We start with a minibinder of 63 residues, two helices joined by a loop, lying along the strands of the LPS assembly lipoprotein LptE from the Burkholderia cepacia complex.

Here is the target: MTKEGRRFLTRALALAGIAISLSACGFKLRGQQNYVFKQLTIVGAEPSLAIRIKRFVEAGSDTRIVETIEDADAVLRISESRNQSVLARNSKSKNGTVQEYQLDYTMEYALTSADGTLLIAPSAIVLNRGMLYNTKYQAAKELEASLLYSNMQDDAASQIMRRFSTVHSLRPAPTEVQPSIAPLGPPAPPF

And here is our starting design: SIRERIERYKQQNRRLQQQIQQLIRELRRSGGNDPERRRRIQRLQQQQRQINQQIFRLLLQLP

Predicted structure:
Amino acid sequence: MTKEGRRFLTRALALAGIAISLSACGFKLRGQQNYVFKQLTIVGAEPSLAIRIKRFVEAGSDTRIVETIEDADAVLRISESRNQSVLARNSKSKNGTVQEYQLDYTMEYALTSADGTLLIAPSAIVLNRGMLYNTKYQAAKELEASLLYSNMQDDAASQIMRRFSTVHSLRPAPTEVQPSIAPLGPPAPPF
Amino acid sequence: SIRERIERYKQQNRRLQQQIQQLIRELRRSGGNDPERRRRIQRLQQQQRQINQQIFRLLLQLP
């Protein structure tokens, strides 16, 4: 074997070793996530949100949504709320009164294993959209508001899915679970 | 049960939402220039936020 053949063989083995190491690191294809939990159930979400999360999760990962905690590895626990803030700005025109609204969407969530162990600590997502409301086009503006809330649900679902990839074990040490920047407030009094 | 408490809170939120929507419609009729209605809307929305926090605490307790 010549000196040049030995050097080529050494380089080929090094490149093969690098390729095998990269494969052994478990590189994922762009656009698909593989989470440590494979069976996810969702509790607390309204049906419209649950359907959206199911579509995102099952389109973007090998995780499947199941109906009961008994069938699940992990439980996504969600509470959502909506409100409107009416801004003090008005303008009048030939075509009616125009008001500015801020549409607010809040989602509080946590992820647990089926036995209740925290995987993602309680967190909040706060989103808002501006909307101009014209009294002359009331029906069209109500549809616009509905679409903006759906857009915010999609945004929040995407953010939650990005948090899913931060979970590396179904049995993390307590110090591995990081809370959101926006923690939950104190409990509300009963009405 | 925990699920029953969650449903009672959700029902309270739906009632608050109906009141808020009625006040928003009244505010629209007055051209948005009604500070008392704005403050009432804000107070009711604060109550909804407090109820949503209670719902979430109960969701964390579900077996």
């Amino acid at each position: 074997m010549t000196k040049e053949g030995r050097r080529f063989l050494t380089r080929a083995l090094a490149l093969a070793g690098i390729a095998i190491s990269l494969s052994a690191c478990g590189f994922k294809l762009r656009g698909q996530q593989n989470y440590v939990f494979k069976q996810l159930t969702i509790v607390g979400a309204e049906p419209s949100l649950a359907i959206r999360i199911k579509r995102f999760v099952e389109a973007g990962s090998d995780t499947r949504i199941v109906e009961t905690i008994e069938d699940a590895d992990a439980v996504l626990r969600i509470s959502e709320s909506r409100n409107q803030s009416v801004l003090a700005r008005n303008s009048k025109s030939k075509n009616g009164t125009v008001q500015e609204y801020q549409l607010d969407y809040t989602m509080e969530y946590a992820l647990t294993s089926a036995d209740g162990t925290l995987l993602i600590a309680p967190s909040a997502i706060v989103l808002n959209r501006g909307m101009l409301y014209n009294t002359k086009y009331q029906a069209a503006k109500e549809l616009e508001a509905s679409l903006l809330y759906s857009n915010m649900q999609d945004d929040a679902a995407s953010q939650i899915m990005r948090r899913f990839s931060t979970v590396h074990s179904l049995r993390p040490a307590p110090t591995e679970v990081q809370p959101s920047i926006a923690p939950l407030g104190p409990p509300a009094p009963p009405f | 049960s925990i699920r029953e408490r969650i449903e009672r809170y959700k029902q309270q939120n739906r009632r608050l939402q109906q009141q808020i929507q009625q006040l928003i419609r009244e505010l629209r009729r007055s051209g948005g220039n009604d500070p008392e209605r704005r403050r009432r809307i804000q107070r009711l929305q604060q109550q909804q936020r407090q109820i949503n926090q209670q719902i979430f605490r109960l969701l964390l307790q579900l077996p």

From the binder's first helix, Ile24, Leu27 and Arg28 cover target Gln84, Val86, Tyr101 and Tyr133. From the second, Arg38 and Gln45 hydrogen-bond to the target's backbone, while Phe56 and Leu59 supply hydrophobic contact. Every structure and outcome we discuss is a computed prediction, unverified by experiment.

We begin in the second helix with p.Gln45Arg/p.Leu59Ile. Gln45 touches target Asn83 and the Gln84 backbone; Leu59 rests on target Val43 and Gly44, its backbone bonded to Arg77. When it comes to this pair, predicted binding stays about where it was. Yet the binder sits differently, with Arg45 at target Pro186 and Ile59 on target Glu108 and Tyr109. We keep the starting design.

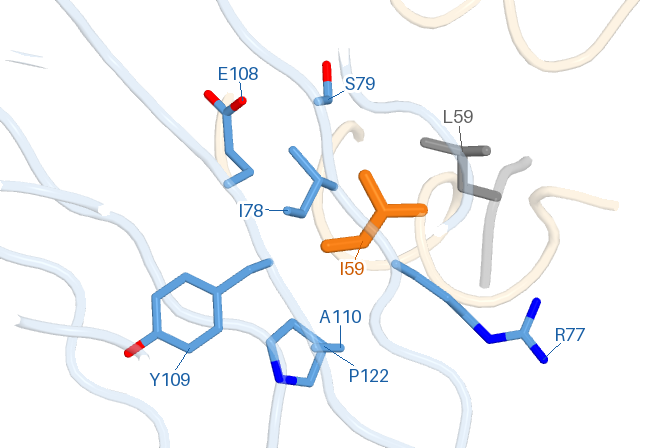
Here is p.Leu59Ile near target Glu108 and Tyr109, with the old side chain gray, the new one orange and target residues blue. Throughout, dashed lines are the polar contacts of just the one model drawn; the text counts only contacts that most of the models share.

The binder is next changed by p.Glu7Arg, at a first-helix position with no lasting target contact. What follows is stronger predicted binding, and we carry it forward. Arg7 makes no lasting contact either, but binder Lys10 gains a salt bridge to target Glu46 and Gln45 a hydrogen bond to target Asn83, while Asn52 loses its bond to target Ser81. Perhaps removing a nearby negative charge frees Lys10.

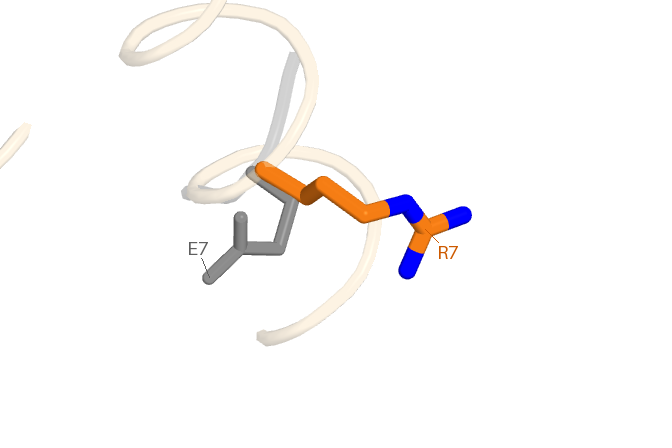
This is p.Glu7Arg, with no target residue close enough to draw.

Now take p.Leu59Met/p.Leu60Tyr. Leu59 lies on target Val43 and Gly44, and Leu60 on target Pro122. According to the model, the pair greatly decreases binding relative to the best design so far. No reliable pose emerges. The longer side chains may not fit, though we cannot blame either alone.

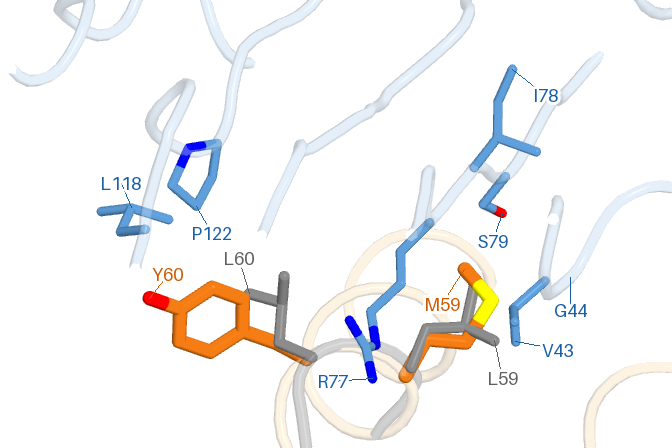
We see p.Leu59Met/p.Leu60Tyr with target Val43, Gly44, Arg77 and Pro122.

In p.Gln53Arg/p.Leu59Ile, we replace that same Leu59 and a glutamine that grazes target Glu108. Once this variant is adopted, the binder is predicted to bind more tightly, so both mutations stay. Arg53 still only grazes, while Ile59 adds packing against target Arg77. Binder Gln21, Arg38 and Asn52 gain contacts with target Gln84, Ala88 and Ser81, although Phe56 leaves target Pro122 and Arg28 loses its hydrogen bond to target Tyr133. Isoleucine's branching may suit this surface, but the credit belongs to the pair.

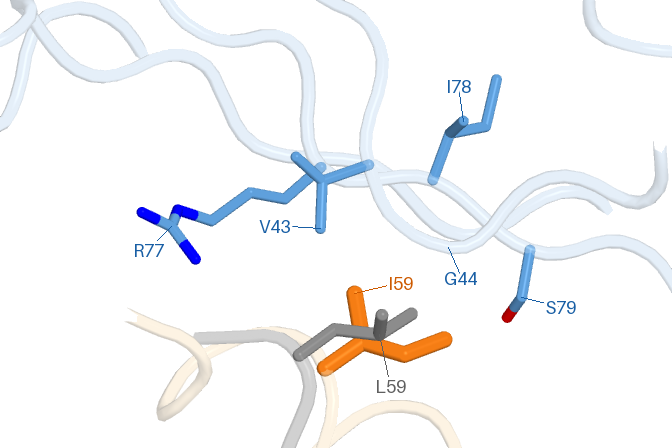
Here p.Leu59Ile appears beside target Val43, Gly44 and Arg77.

Consider p.Ile24Val/p.Gln42Arg. Ile24 lies against target Gln84, Val86 and Tyr101; Gln42 has no regular partner. With these mutations, modelled binding stays roughly level, and we leave them behind. The smaller Val24 reaches only Val86, and binder Gln21 loses its bond to Gln84, so those contacts may be dispensable.

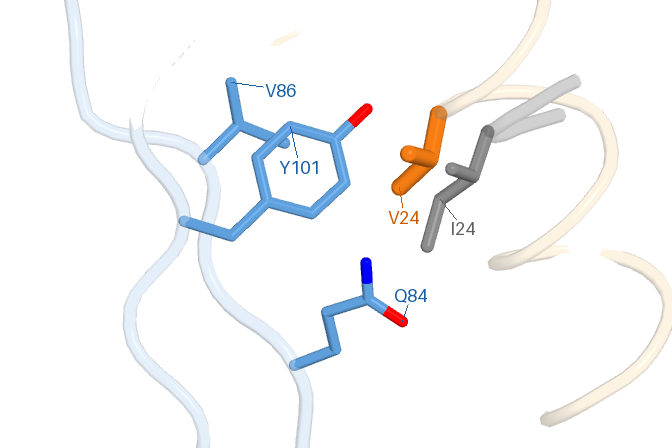
This is p.Ile24Val against target Gln84, Val86 and Tyr101.

We change the binder by p.Asn13Ser/p.Gln48Met. Asn13, in the first helix, holds nothing on the target, and Gln48, in the second, brushes target Asn83. The predicted result is enhanced binding, making this the best design so far. Ser13 remains free, Met48 settles against Asn83, and binder Lys10 bonds to the backbone of target Gly44, while Gln21 lets go of target Gln84. Methionine's flexible, nonpolar chain plausibly improves the packing, though it is not tested alone.

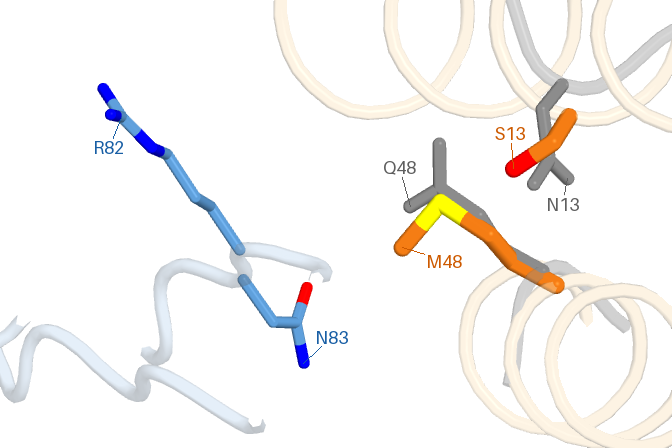
We see p.Asn13Ser/p.Gln48Met with target Arg82 and Asn83.

Next is p.Lys10Trp/p.Asn33Trp. Lys10 holds target Gly44 and Glu46, and Asn33, in the binder's loop, hydrogen-bonds to target Arg89. The model says binding decreases sharply, and it cannot place the binder with confidence. Tryptophan cannot form the salt bridge, and its bulk may intrude at either site.

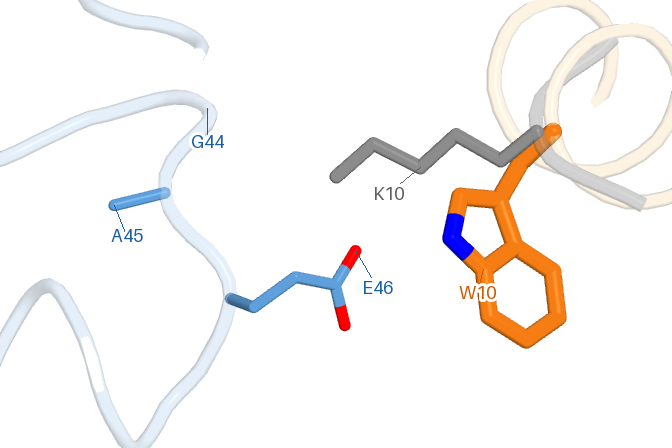
Here p.Lys10Trp is laid onto the earlier design's pose, near target Gly44, Ala45 and Glu46.

What about p.Phe56Tyr? The phenylalanine ring sits against target Ile78, Glu108 and Tyr109. Once tyrosine is in place, the binder is expected to bind far more loosely, and no dependable pose remains. The only addition is a hydroxyl, which suggests that the site lacks room or a hydrogen-bonding partner for it.

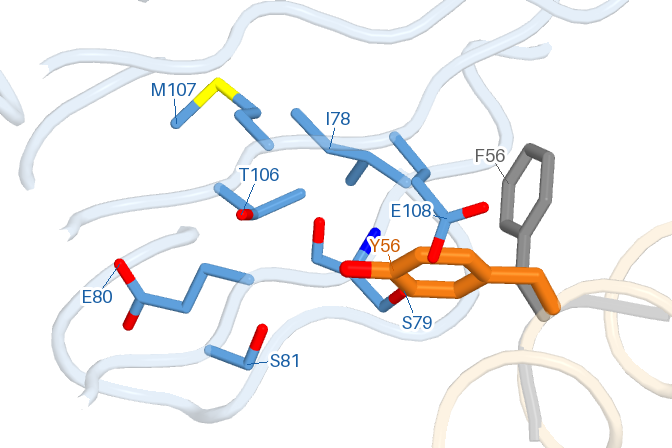
This is p.Phe56Tyr on the earlier design's pose, among target Ile78, Ser79 and Glu108.

With p.Ile59Val, we shorten the side chain touching target Val43, Gly44 and Arg77. As for predicted binding, it hardly moves. Val59 packs against the same residues, though without the backbone bond to Arg77. A smaller branched hydrophobe seems sufficient, but we keep isoleucine.

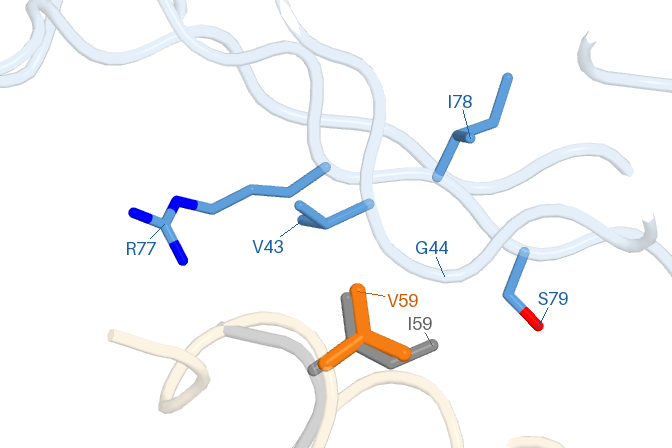
We see p.Ile59Val beside target Val43, Gly44 and Arg77.

The binder's tail is changed by p.Leu62Phe, where leucine touches target Val43 and bonds through its backbone to target Arg77. What follows in the model is essentially no net effect. Phe62 preserves both contacts, and the backbone of binder Leu60 also bonds to Arg77. There appears to be spare room here, and Leu62 stays.

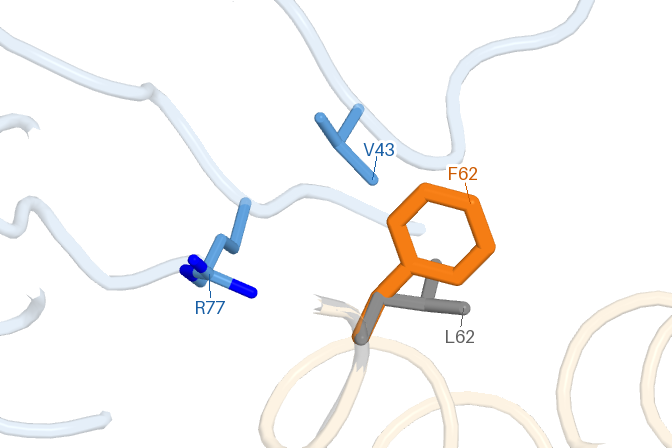
Here is p.Leu62Phe with target Val43 and Arg77.

Nearby, p.Leu60Ala trims the side chain resting on target Arg77 and Pro122. According to the model, this decreases binding. Ala60 scarcely reaches Arg77, and binder Ile59 loses its backbone bond there. Since the Val59 variant lacks that bond at no evident cost, lost packing is the likelier explanation.

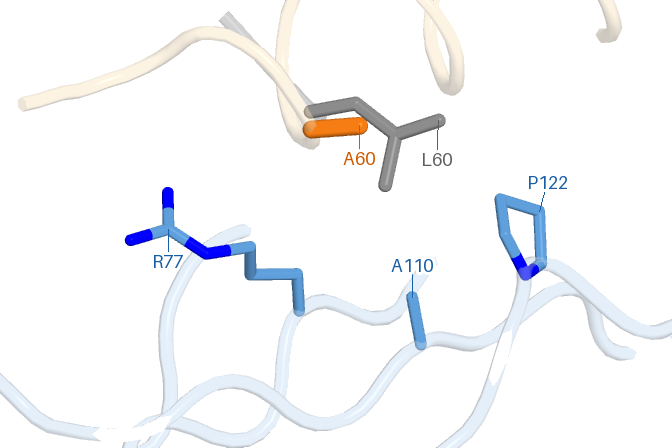
This is p.Leu60Ala near target Arg77, Ala110 and Pro122.

Back in the first helix, we have p.Arg28Val. Arg28 leans on target Tyr133 and hydrogen-bonds to Tyr101 and, through its backbone, Asn90. With valine installed, the binder is predicted to bind much as before. Val28 packs against target Gln99, Tyr101 and Tyr133, so nonpolar contact may offset the lost bonds. We retain arginine.

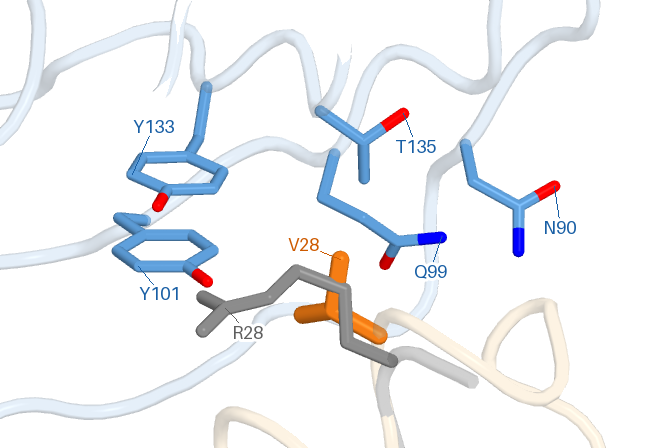
We see p.Arg28Val among target Gln99, Tyr101 and Tyr133.

Then p.Ile59Gln puts an amide where isoleucine meets target Val43, Gly44 and Arg77. When it comes to this mutation, computed binding gets much worse, with no trustworthy pose. Leucine, isoleucine and valine all serve here, so the likely problem is burying a longer, polar side chain.

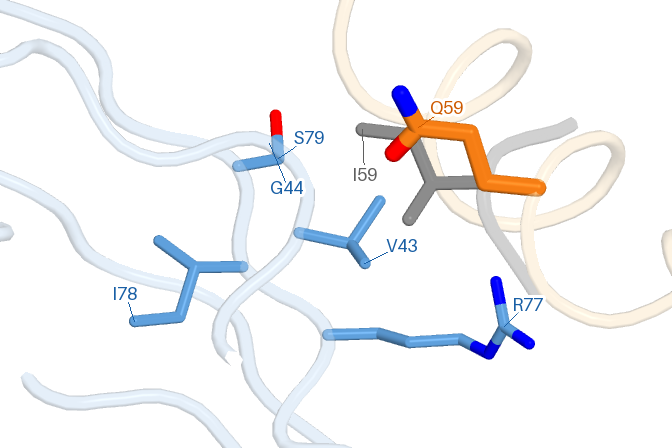
Here is p.Ile59Gln beside target Val43, Gly44 and Arg77.

We alter the binder by p.Phe56Leu/p.Leu62Ser, replacing the ring on target Ile78, Glu108 and Tyr109 and the leucine on target Val43. Severe impairment of predicted binding follows, and the binder finds no convincing placement. Both mutations remove hydrophobic surface, and either could be responsible.

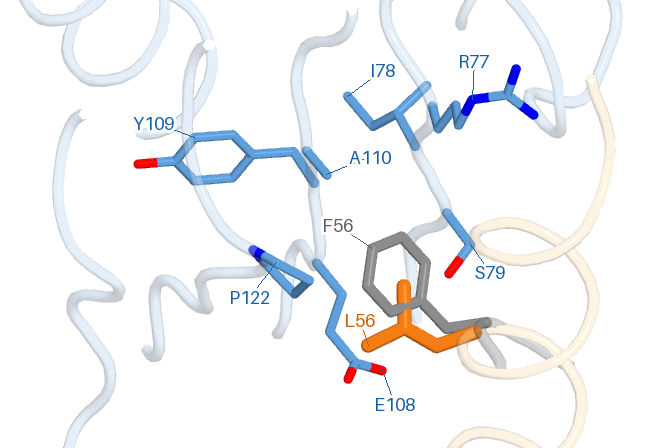
This is p.Phe56Leu on the earlier design's pose, near target Ile78, Glu108 and Tyr109.

The variant p.Gln45Arg/p.Phe56Leu replaces that ring along with the glutamine bonded to target Asn83 and Gln84. By the model's account, it greatly decreases binding. The binder takes another pose, with Arg45 skimming target Leu184 and Ala188, and Leu56 on target Glu108, Pro122 and Ser123. Both Arg45 variants relocate and both Leu56 variants fare poorly, suggesting that each original residue matters, although neither mutation is isolated.

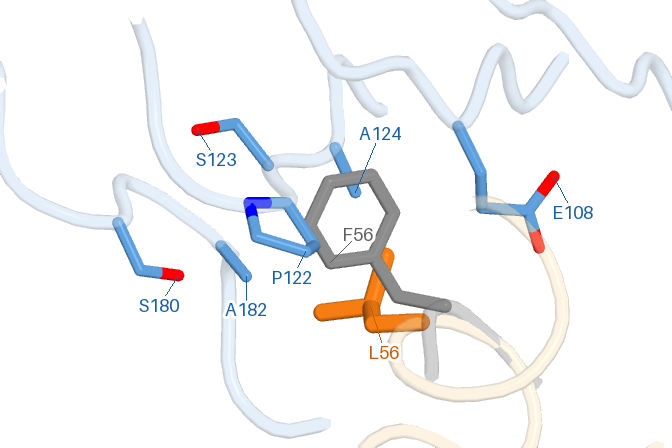
We see p.Phe56Leu with the old binder laid onto the variant's pose, near target Glu108, Pro122 and Ser123.

Now consider p.Lys10Tyr/p.Gly31Tyr. Lys10 engages target Gly44 and Glu46, while Gly31, in the loop, bonds backbone to backbone with target Asn90. Once both tyrosines are in, the modelled binder holds far more loosely. Tyr10 keeps the Gly44 bond without the salt bridge, and Tyr31 meets target Lys92. The pose shifts, costing binder Ile24, Arg38 and Ile59 contacts. Lost charge, a crowded loop or both could explain this.

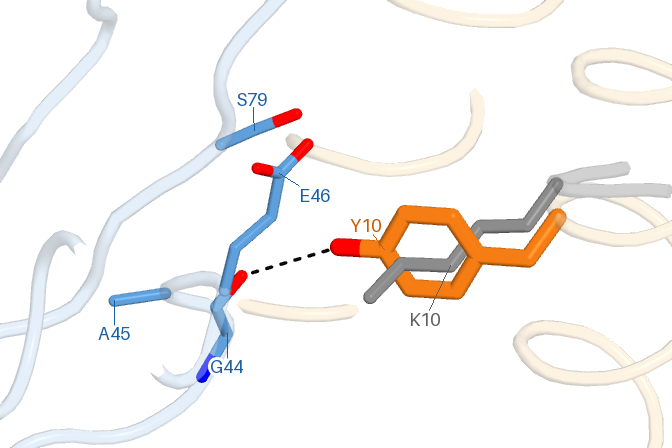
Here is p.Lys10Tyr with target Gly44, Ala45 and Glu46.

In p.Gln21Thr/p.Gly31Ala, we replace a glutamine just touching target Gln84 and the glycine bonded to target Asn90. For this pair, predicted binding stays about the same, and we keep neither. Thr21 has no lasting contact, and Ala31 only brushes target Gln99. New packing, by binder Arg53 on target Leu184 and Phe56 on target Ser79, may compensate.

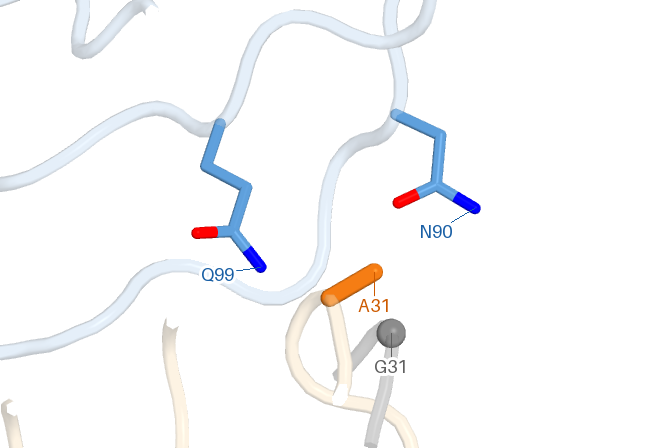
This is p.Gly31Ala near target Asn90 and Gln99.

The binder is changed by p.Arg28Ile, at the arginine contacting target Asn90, Tyr101 and Tyr133. What follows for predicted binding is little net effect, so arginine stays. Ile28 lies against target Gln99, Tyr133 and Thr135, while binder Phe56 and Arg57 pick up target Ser79 and Pro187. Again, packing seems able to replace hydrogen bonds here.

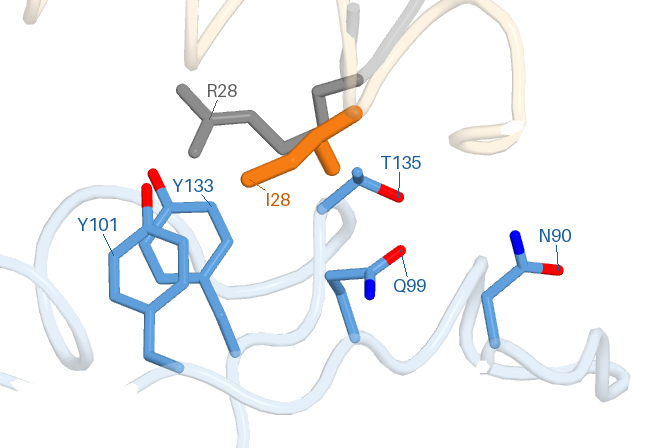
We see p.Arg28Ile among target Gln99, Tyr133 and Thr135.

Our best design overall is therefore p.Glu7Arg/p.Asn13Ser/p.Gln48Met/p.Gln53Arg/p.Leu59Ile. It is predicted to bind far better than the start, with a confidently modelled interface.

Here is its sequence: SIRERIRRYKQQSRRLQQQIQQLIRELRRSGGNDPERRRRIQRLQQQMRQINRQIFRLILQLP

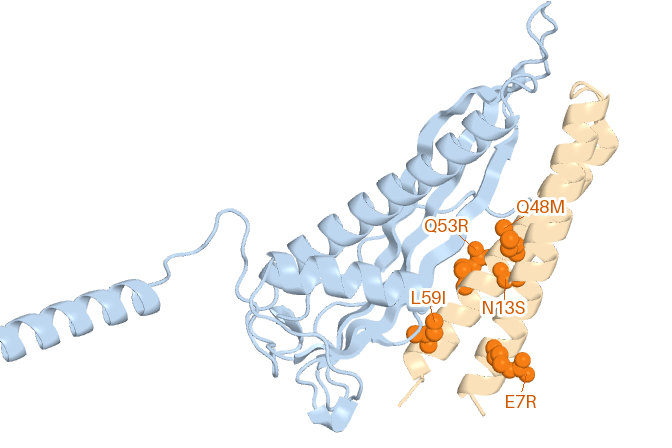
The whole complex shows the target in pale blue, the binder in pale orange and the side chains that differ from the start as orange spheres.

So what does this target want? The predictions favor a closely fitted hydrophobic patch at the end of the binder's second helix: phenylalanine at 56, a branched nonpolar residue at 59, and leucine at 60. Around it, they favor lysine at 10 facing target Glu46 and glutamine at 45 along the target strand, though that evidence comes from paired mutations. Arginine is preferred to glutamate at 7, apparently indirectly, and Met48 and Arg53 each belong to a beneficial pair.

Binder positions 24, 28 and 62 accept the nonpolar alternatives tried, and 31 tolerates alanine. The predictions steer us away from tyrosine at 56, glutamine at 59 and alanine at 60 and, less certainly, from leucine at 56, arginine at 45, and bulky aromatics at 10, at 60 or in the loop between the helices.